The starting design is a 67-residue helical minibinder directed at a bacterial phospholipase/carboxylesterase/thioesterase domain-containing protein. All structures here are modeled, and each verdict on binding is a prediction drawn from them, not a measurement.

Target sequence: MEERTIRAITHGRYVVVPPANPGPAPMLVGFHGYAESAEQHADRLRAIPGADRWLIVSIQGLNRFYQRRTNDVVAGWMTRQDRELAIADNLAYVASVVDAASREWPTSYTLVYAGFSQGVAMMFRAAASSPRPVAGVIAVCGDVPPELESPALTRVRSALVCHGAGDEWYTAEIFAKDLHRLRGAGVQVRPLDFAGGHEWSDEVARAAAEYLREHHS

Starting binder: MELDEMTDEQREELDRLLSAAAEEYKSNGTLALDDLHGTAESIMEDFGLSDKAIREKAAELIKRVRE

A model of the two together, with the target as the first chain:
Amino acid sequence: MEERTIRAITHGRYVVVPPANPGPAPMLVGFHGYAESAEQHADRLRAIPGADRWLIVSIQGLNRFYQRRTNDVVAGWMTRQDRELAIADNLAYVASVVDAASREWPTSYTLVYAGFSQGVAMMFRAAASSPRPVAGVIAVCGDVPPELESPALTRVRSALVCHGAGDEWYTAEIFAKDLHRLRGAGVQVRPLDFAGGHEWSDEVARAAAEYLREHHS
Amino acid sequence: MELDEMTDEQREELDRLLSAAAEEYKSNGTLALDDLHGTAESIMEDFGLSDKAIREKAAELIKRVRE
Repeated sequence: MEERTIRAITHGRYVVVPPANPGPAPMLVGFHGYAESAEQHADRLRAIPGADRWLIVSIQGLNRFYQRRTNDVVAGWMTRQDRELAIADNLAYVASVVDAASREWPTSYTLVYAGFSQGVAMMFRAAASSPRPVAGVIAVCGDVPPELESPALTRVRSALVCHGAGDEWYTAEIFAKDLHRLRGAGVQVRPLDFAGGHEWSDEVARAAAEYLREHHS
Repeated sequence: MELDEMTDEQREELDRLLSAAAEEYKSNGTLALDDLHGTAESIMEDFGLSDKAIREKAAELIKRVRE
């Protein structure tokens, strides 16, 4: 048996929530967790106090499937099969979405990314390789991917990193390691250790509101 | 389905799959949490487990990877 891969054409999907006021707005780009949807993550982002001043672009991962428990259409960013190819495809796709949204809606130069769970690693990859500078990232219950070394991480200027005290996936040990890695690369890090588990909590929303306020320009 | 509703055969098969997945991740020498989420959910959806049961058992995958 001899394996082969070939590039194929598919359509990505993303949800846009325009800012409340017309005119150029900073862009908030969302990266959902495994077996979630662009809509679920858009609901998180739009619930952040002050988020209505941002152009919200919630991106759905290219790997869509039915979640059997719910029969909902959900997505992921990658699997272990051809992992690097899936990552590269989603990186190119994310860059295309940001570019397309920038052409369709009036935007400023400010980009902030926000990810949950599996979406956090993809978010860091996208921020580190972004053609346009990313002012900061909001990382909730997900790790800095291991393949991003210090030169790539230096491109992520600022990070709000959120850990739930009872999170069995994104544990306190992984959280501490991520803070160390980001700080070692010169990233301006704001940690949040919130009461809760593997979730986008009300404390996260409040910290995100302050973070967005500080980066609105 | 909750964990206490599984047959002994189902429990043995689930344990075998989690152990095999953990060994694969260890042999790669790199822990990537984003791989673990998909693997855990994929393995456990075949058993019709509830979200609660998946989360309880999926944490066991992370524990096995670290051992």

The binder sits mainly on its second and third helices. On helix 2, L33 lies against target D143, W169 and Y170, while D34 and D35 form salt bridges with target R125 and R83. Binder H37, A40, A58 and I62 gather around target W169, and the binder's acidic E41, E45, D46 and D51 pair with target R68 or R69.

## Candidate 1: A32Q

A32Q, in the loop before helix 2, is predicted to bind worse than the start. The alanine rests on target P146, whereas the glutamine variant cannot be placed reliably. A longer polar side chain may be hard to fit here. The start remains the incumbent, the design to beat.

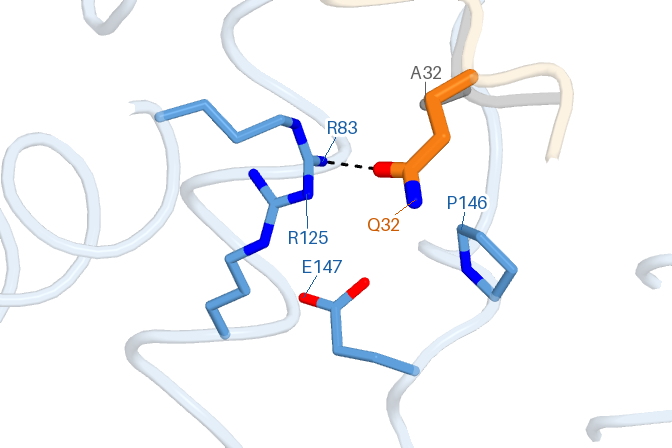
A32Q, with the old side chain in gray, the new one in orange, and target R83, R125, P146 and E147 in blue. Only one of the repeated predictions is pictured each time, with dashes for its possible hydrogen bonds; the text goes by what most predictions agree on, which may be fewer bonds.

## Candidate 2: L33M

With L33M on helix 2, predicted binding is weaker, and leucine stays. It packs against target D143, W169 and Y170. The methionine model is too uncertain to read, but since both residues are hydrophobic, leucine's branched shape may matter.

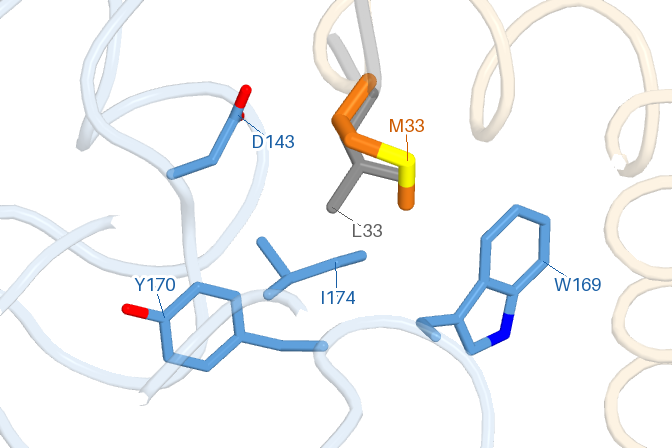
L33M beside target D143, W169, Y170 and I174.

## Candidate 3: D51W

The helix 3 substitution D51W is predicted to bind worse and is dropped. Tryptophan cannot replace the aspartate's salt bridge to target R69. Lost charge or added bulk could be responsible, though there is no dependable pose to consult.

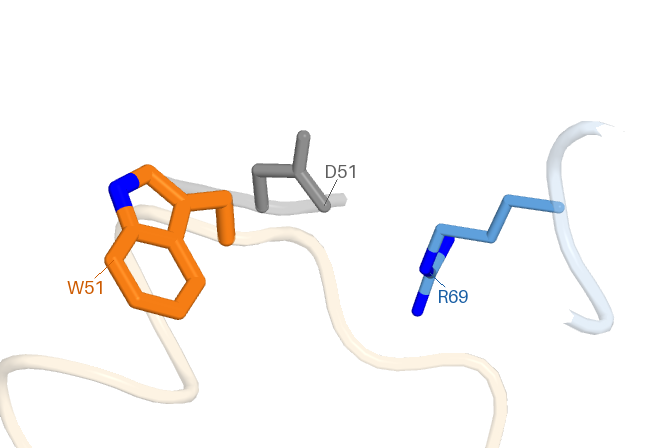
D51W with target R69.

## Candidate 4: L36F

L36F on helix 2 leaves predicted binding about the same, so the incumbent stands. Leucine only grazes target W169, while phenylalanine packs against it, and the pose shifts. Binder T30 and L33 gain backbone hydrogen bonds to target R83 and D143, but binder A32 leaves target P146. Binder D34 loses its hydrogen bond to target Q118 and its packing on A121, and nears the like charge of D143. These changes may cancel.

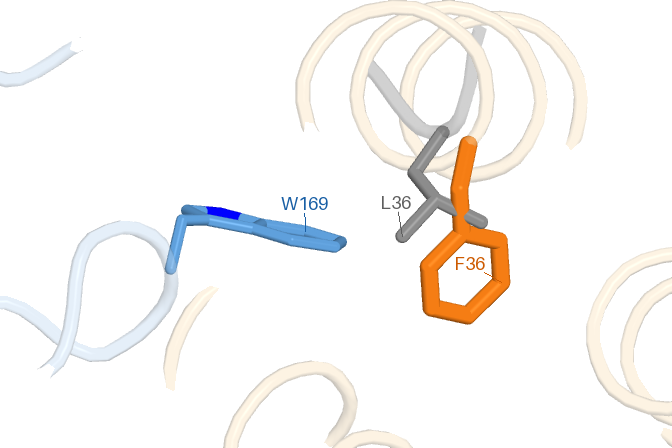
L36F next to target W169.

## Candidate 5: A58V

Predicted binding weakens with A58V on helix 3, and alanine is retained. Its methyl group already touches target W169, so a branched valine might crowd the ring. No trustworthy structure is available to confirm this.

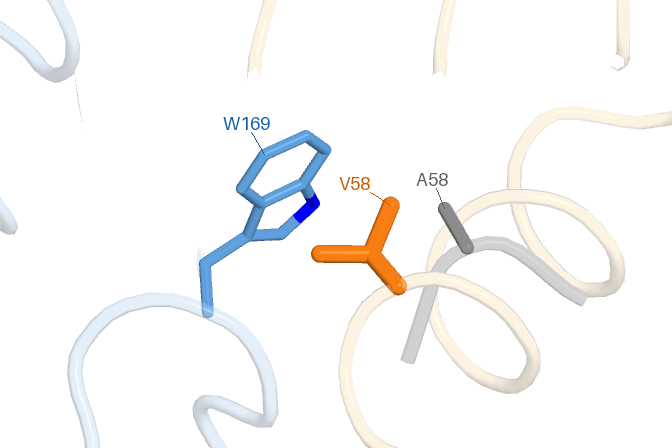
A58V and target W169.

## Candidate 6: L33Q

L33Q is predicted to bind worse than the incumbent and is set aside. Glutamine would bring a polar amide to where leucine meets target D143, W169 and Y170, although its placement is unresolved. Together with L33M, this suggests that the site prefers both the shape and the nonpolar surface of leucine.

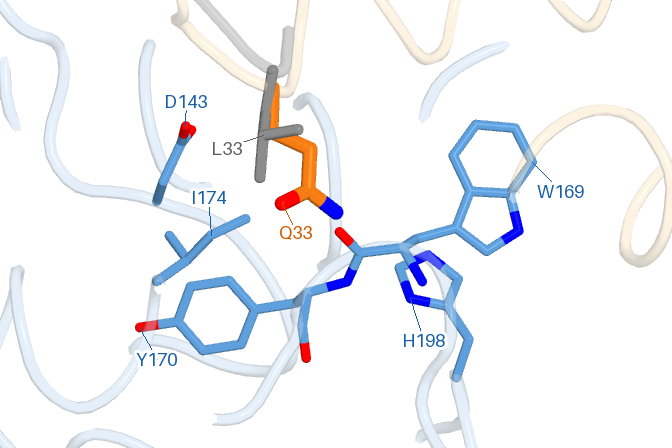
L33Q among target D143, W169, Y170, I174 and H198.

## Candidate 7: D46E

On helix 2, D46E makes little difference to predicted binding and is not adopted. Aspartate forms a salt bridge with target R68. Glutamate keeps the charge on a longer arm, but the model is too doubtful to say whether the pairing survives.

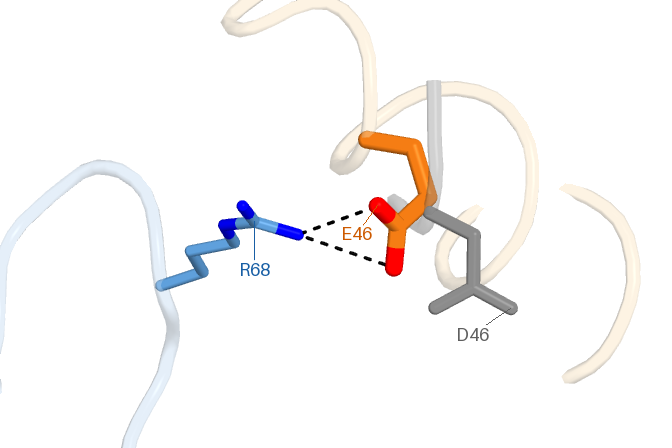
D46E with target R68.

## Candidate 8: I54V

The candidate carrying I54V on helix 3 is predicted to bind worse, leaving the start in place. Isoleucine leans on target R69, and valine, one carbon smaller, may cover less of it. This is tentative, as the variant has no reliable pose.

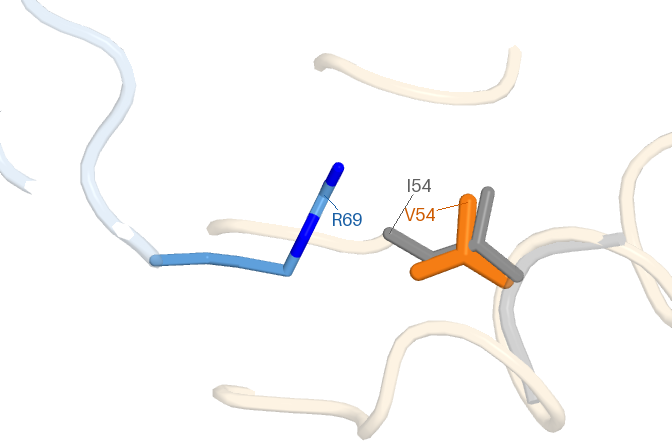
I54V beside target R69.

## Candidate 9: A32G

With A32G in the loop, predicted binding is far stronger, and this becomes the incumbent. Where alanine packed on target P146, glycine only brushes P146 and R83. Elsewhere, binder T30 gains a backbone hydrogen bond to target R83, and binder H37 meets target H198.

The gain comes even though binder E41 loses its links to target Q67 and R69, binder D46 loses target R68, and binder D34 approaches the like-charged target D143. Glycine's small size and backbone freedom may let the loop settle better, which would also fit the result for glutamine.

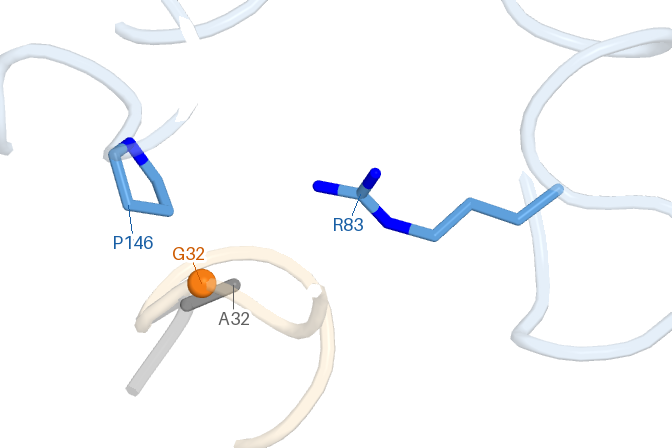
A32G with target R83 and P146.

## Candidate 10: A58S

Adding A58S to the A32G design leaves predicted binding essentially level, so alanine stays. Serine keeps the packing on target W169 and adds a hydrogen bond to it. Binder L33 and L36 gain contact with that ring, as does binder L31 with target R83, but binder M44 and E24 part from target W169 and R80. A small hydroxyl appears tolerable, its bond perhaps only repaying the cost of shedding water.

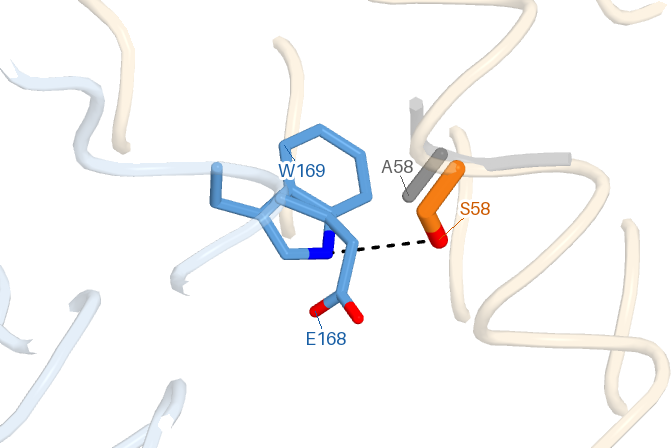
A58S near target E168 and W169.

## Candidate 11: G38Y

G38Y on helix 2 is predicted to bind worse, and glycine is kept. Glycine scarcely reaches target Y34 and Q118, whereas tyrosine packs on target Y34 and T79. Despite some other new contacts, binder D34 and H37 lose their hydrogen bonds to target Q118 and S117. The large ring may disturb the seating of the helix.

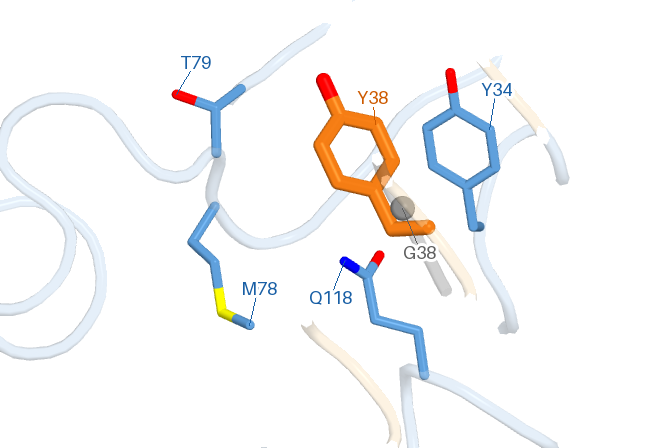
G38Y among target Y34, M78, T79 and Q118.

## Candidate 12: R55D

Predicted binding is weaker for R55D on helix 3, which is not carried forward. Arginine lies against target E168, while aspartate makes only glancing contact with E168 and W169. Shortening the side chain and reversing its charge beside a glutamate probably costs both packing and attraction.

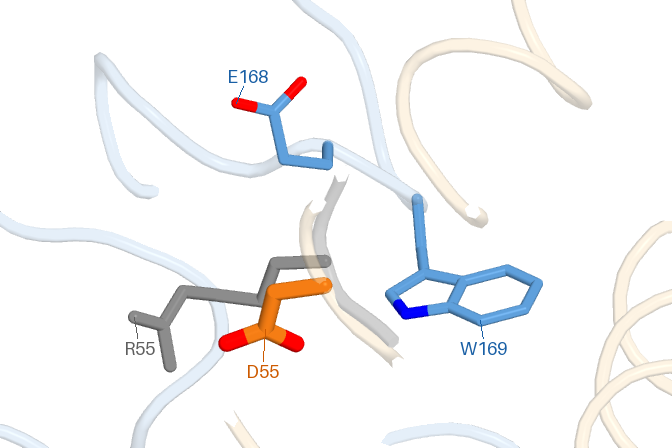
R55D with target E168 and W169.

## Candidate 13: I62M

I62M on helix 3 is predicted to bind far better and joins A32G in the incumbent. Both side chains pack on target W169, so that contact alone does not explain the size of the gain. Binder L33 now also packs on the tryptophan, binder H37 hydrogen-bonds to it, and binder L31 reaches target R83, while binder E24 leaves target R80. Flexible, unbranched methionine may let the helices close around the ring more snugly.

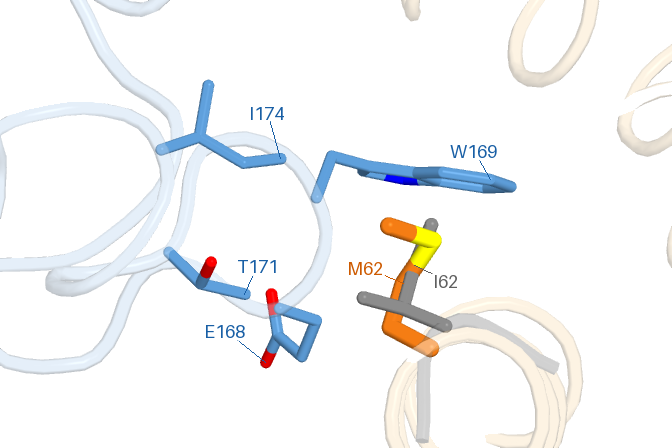
I62M beside target E168, W169, T171 and I174.

## Candidate 14: E41M

E41M on helix 2 gives stronger predicted binding and is carried into the incumbent. The glutamate, whose salt bridge disappeared with A32G, only packs on target Y34. Methionine touches both Y34 and W169 of the target. A nonpolar chain plausibly suits these aromatic neighbors well enough to outweigh the losses at binder H37, which gives up hydrogen bonds to target S117 and W169 and packing on H198.

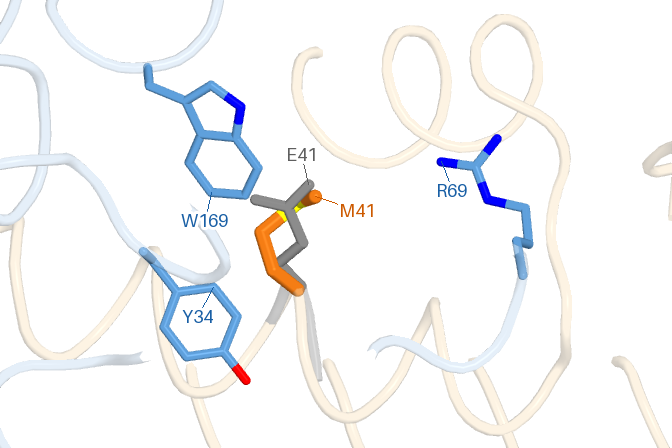
E41M with target Y34, R69 and W169.

## Candidate 15: A58D

A58D is predicted to bind far worse, so the incumbent holds. Like serine, aspartate keeps the packing on target W169 and adds a hydrogen bond. Contacts also rearrange on helix 2: binder L33 trades target W169 for I174, and binder D34 leaves target M78 and gains a salt bridge to R83. Partly burying a charge is a likely penalty. Although made on different incumbents, the valine, serine and aspartate substitutions together suggest that position 58 should be small and neutral.

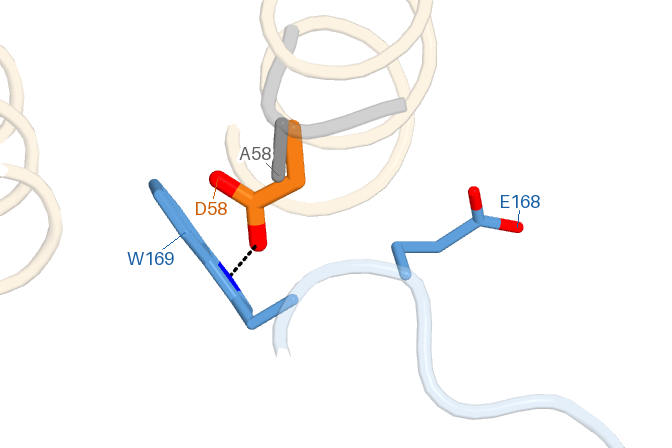
A58D near target E168 and W169.

## The resulting design

The best design overall carries A32G, E41M and I62M. It is predicted to bind far better than the start, and its interface is modeled with confidence.

Final binder: MELDEMTDEQREELDRLLSAAAEEYKSNGTLGLDDLHGTAMSIMEDFGLSDKAIREKAAELMKRVRE

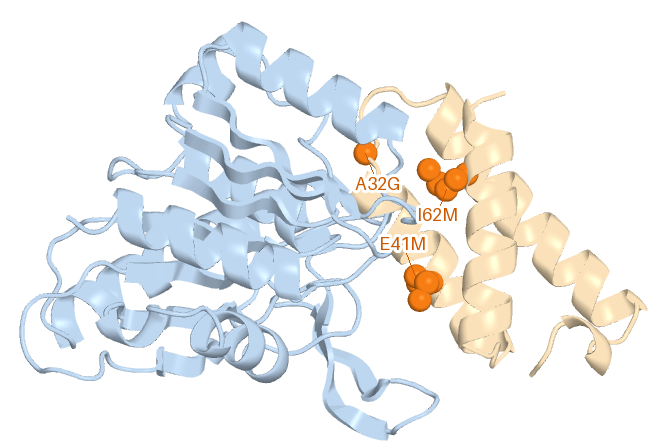
The whole final complex, with the target in pale blue, the binder in pale orange and the side chains that differ from the start as orange spheres.

## What this target wants

The predictions favor a largely nonpolar cradle for target W169, formed here by binder L33, H37, A40, M41, M44, A58, L61 and M62. Among the residues tried, they prefer methionine at 41 and 62, leucine at 33, and alanine or serine at 58. Glycine is favored at loop position 32, next to where binder T30 and L31 meet target R83.

Complementary charges surround this core. Binder D34 and D35 pair with target R125 and R83, binder E45 and D51 with target R69, and binder R66 with target E173, though of these only D51 is tested by substitution. The predictions also favor keeping isoleucine at 54 and arginine at 55.

They argue against bulk at binder positions 32, 38 and 51, methionine or glutamine at 33, branching at 58, and negative charge at 55 or especially 58. An added contact or hydrogen bond does not by itself strengthen predicted binding, so each substitution is best judged by how the whole interface settles around it.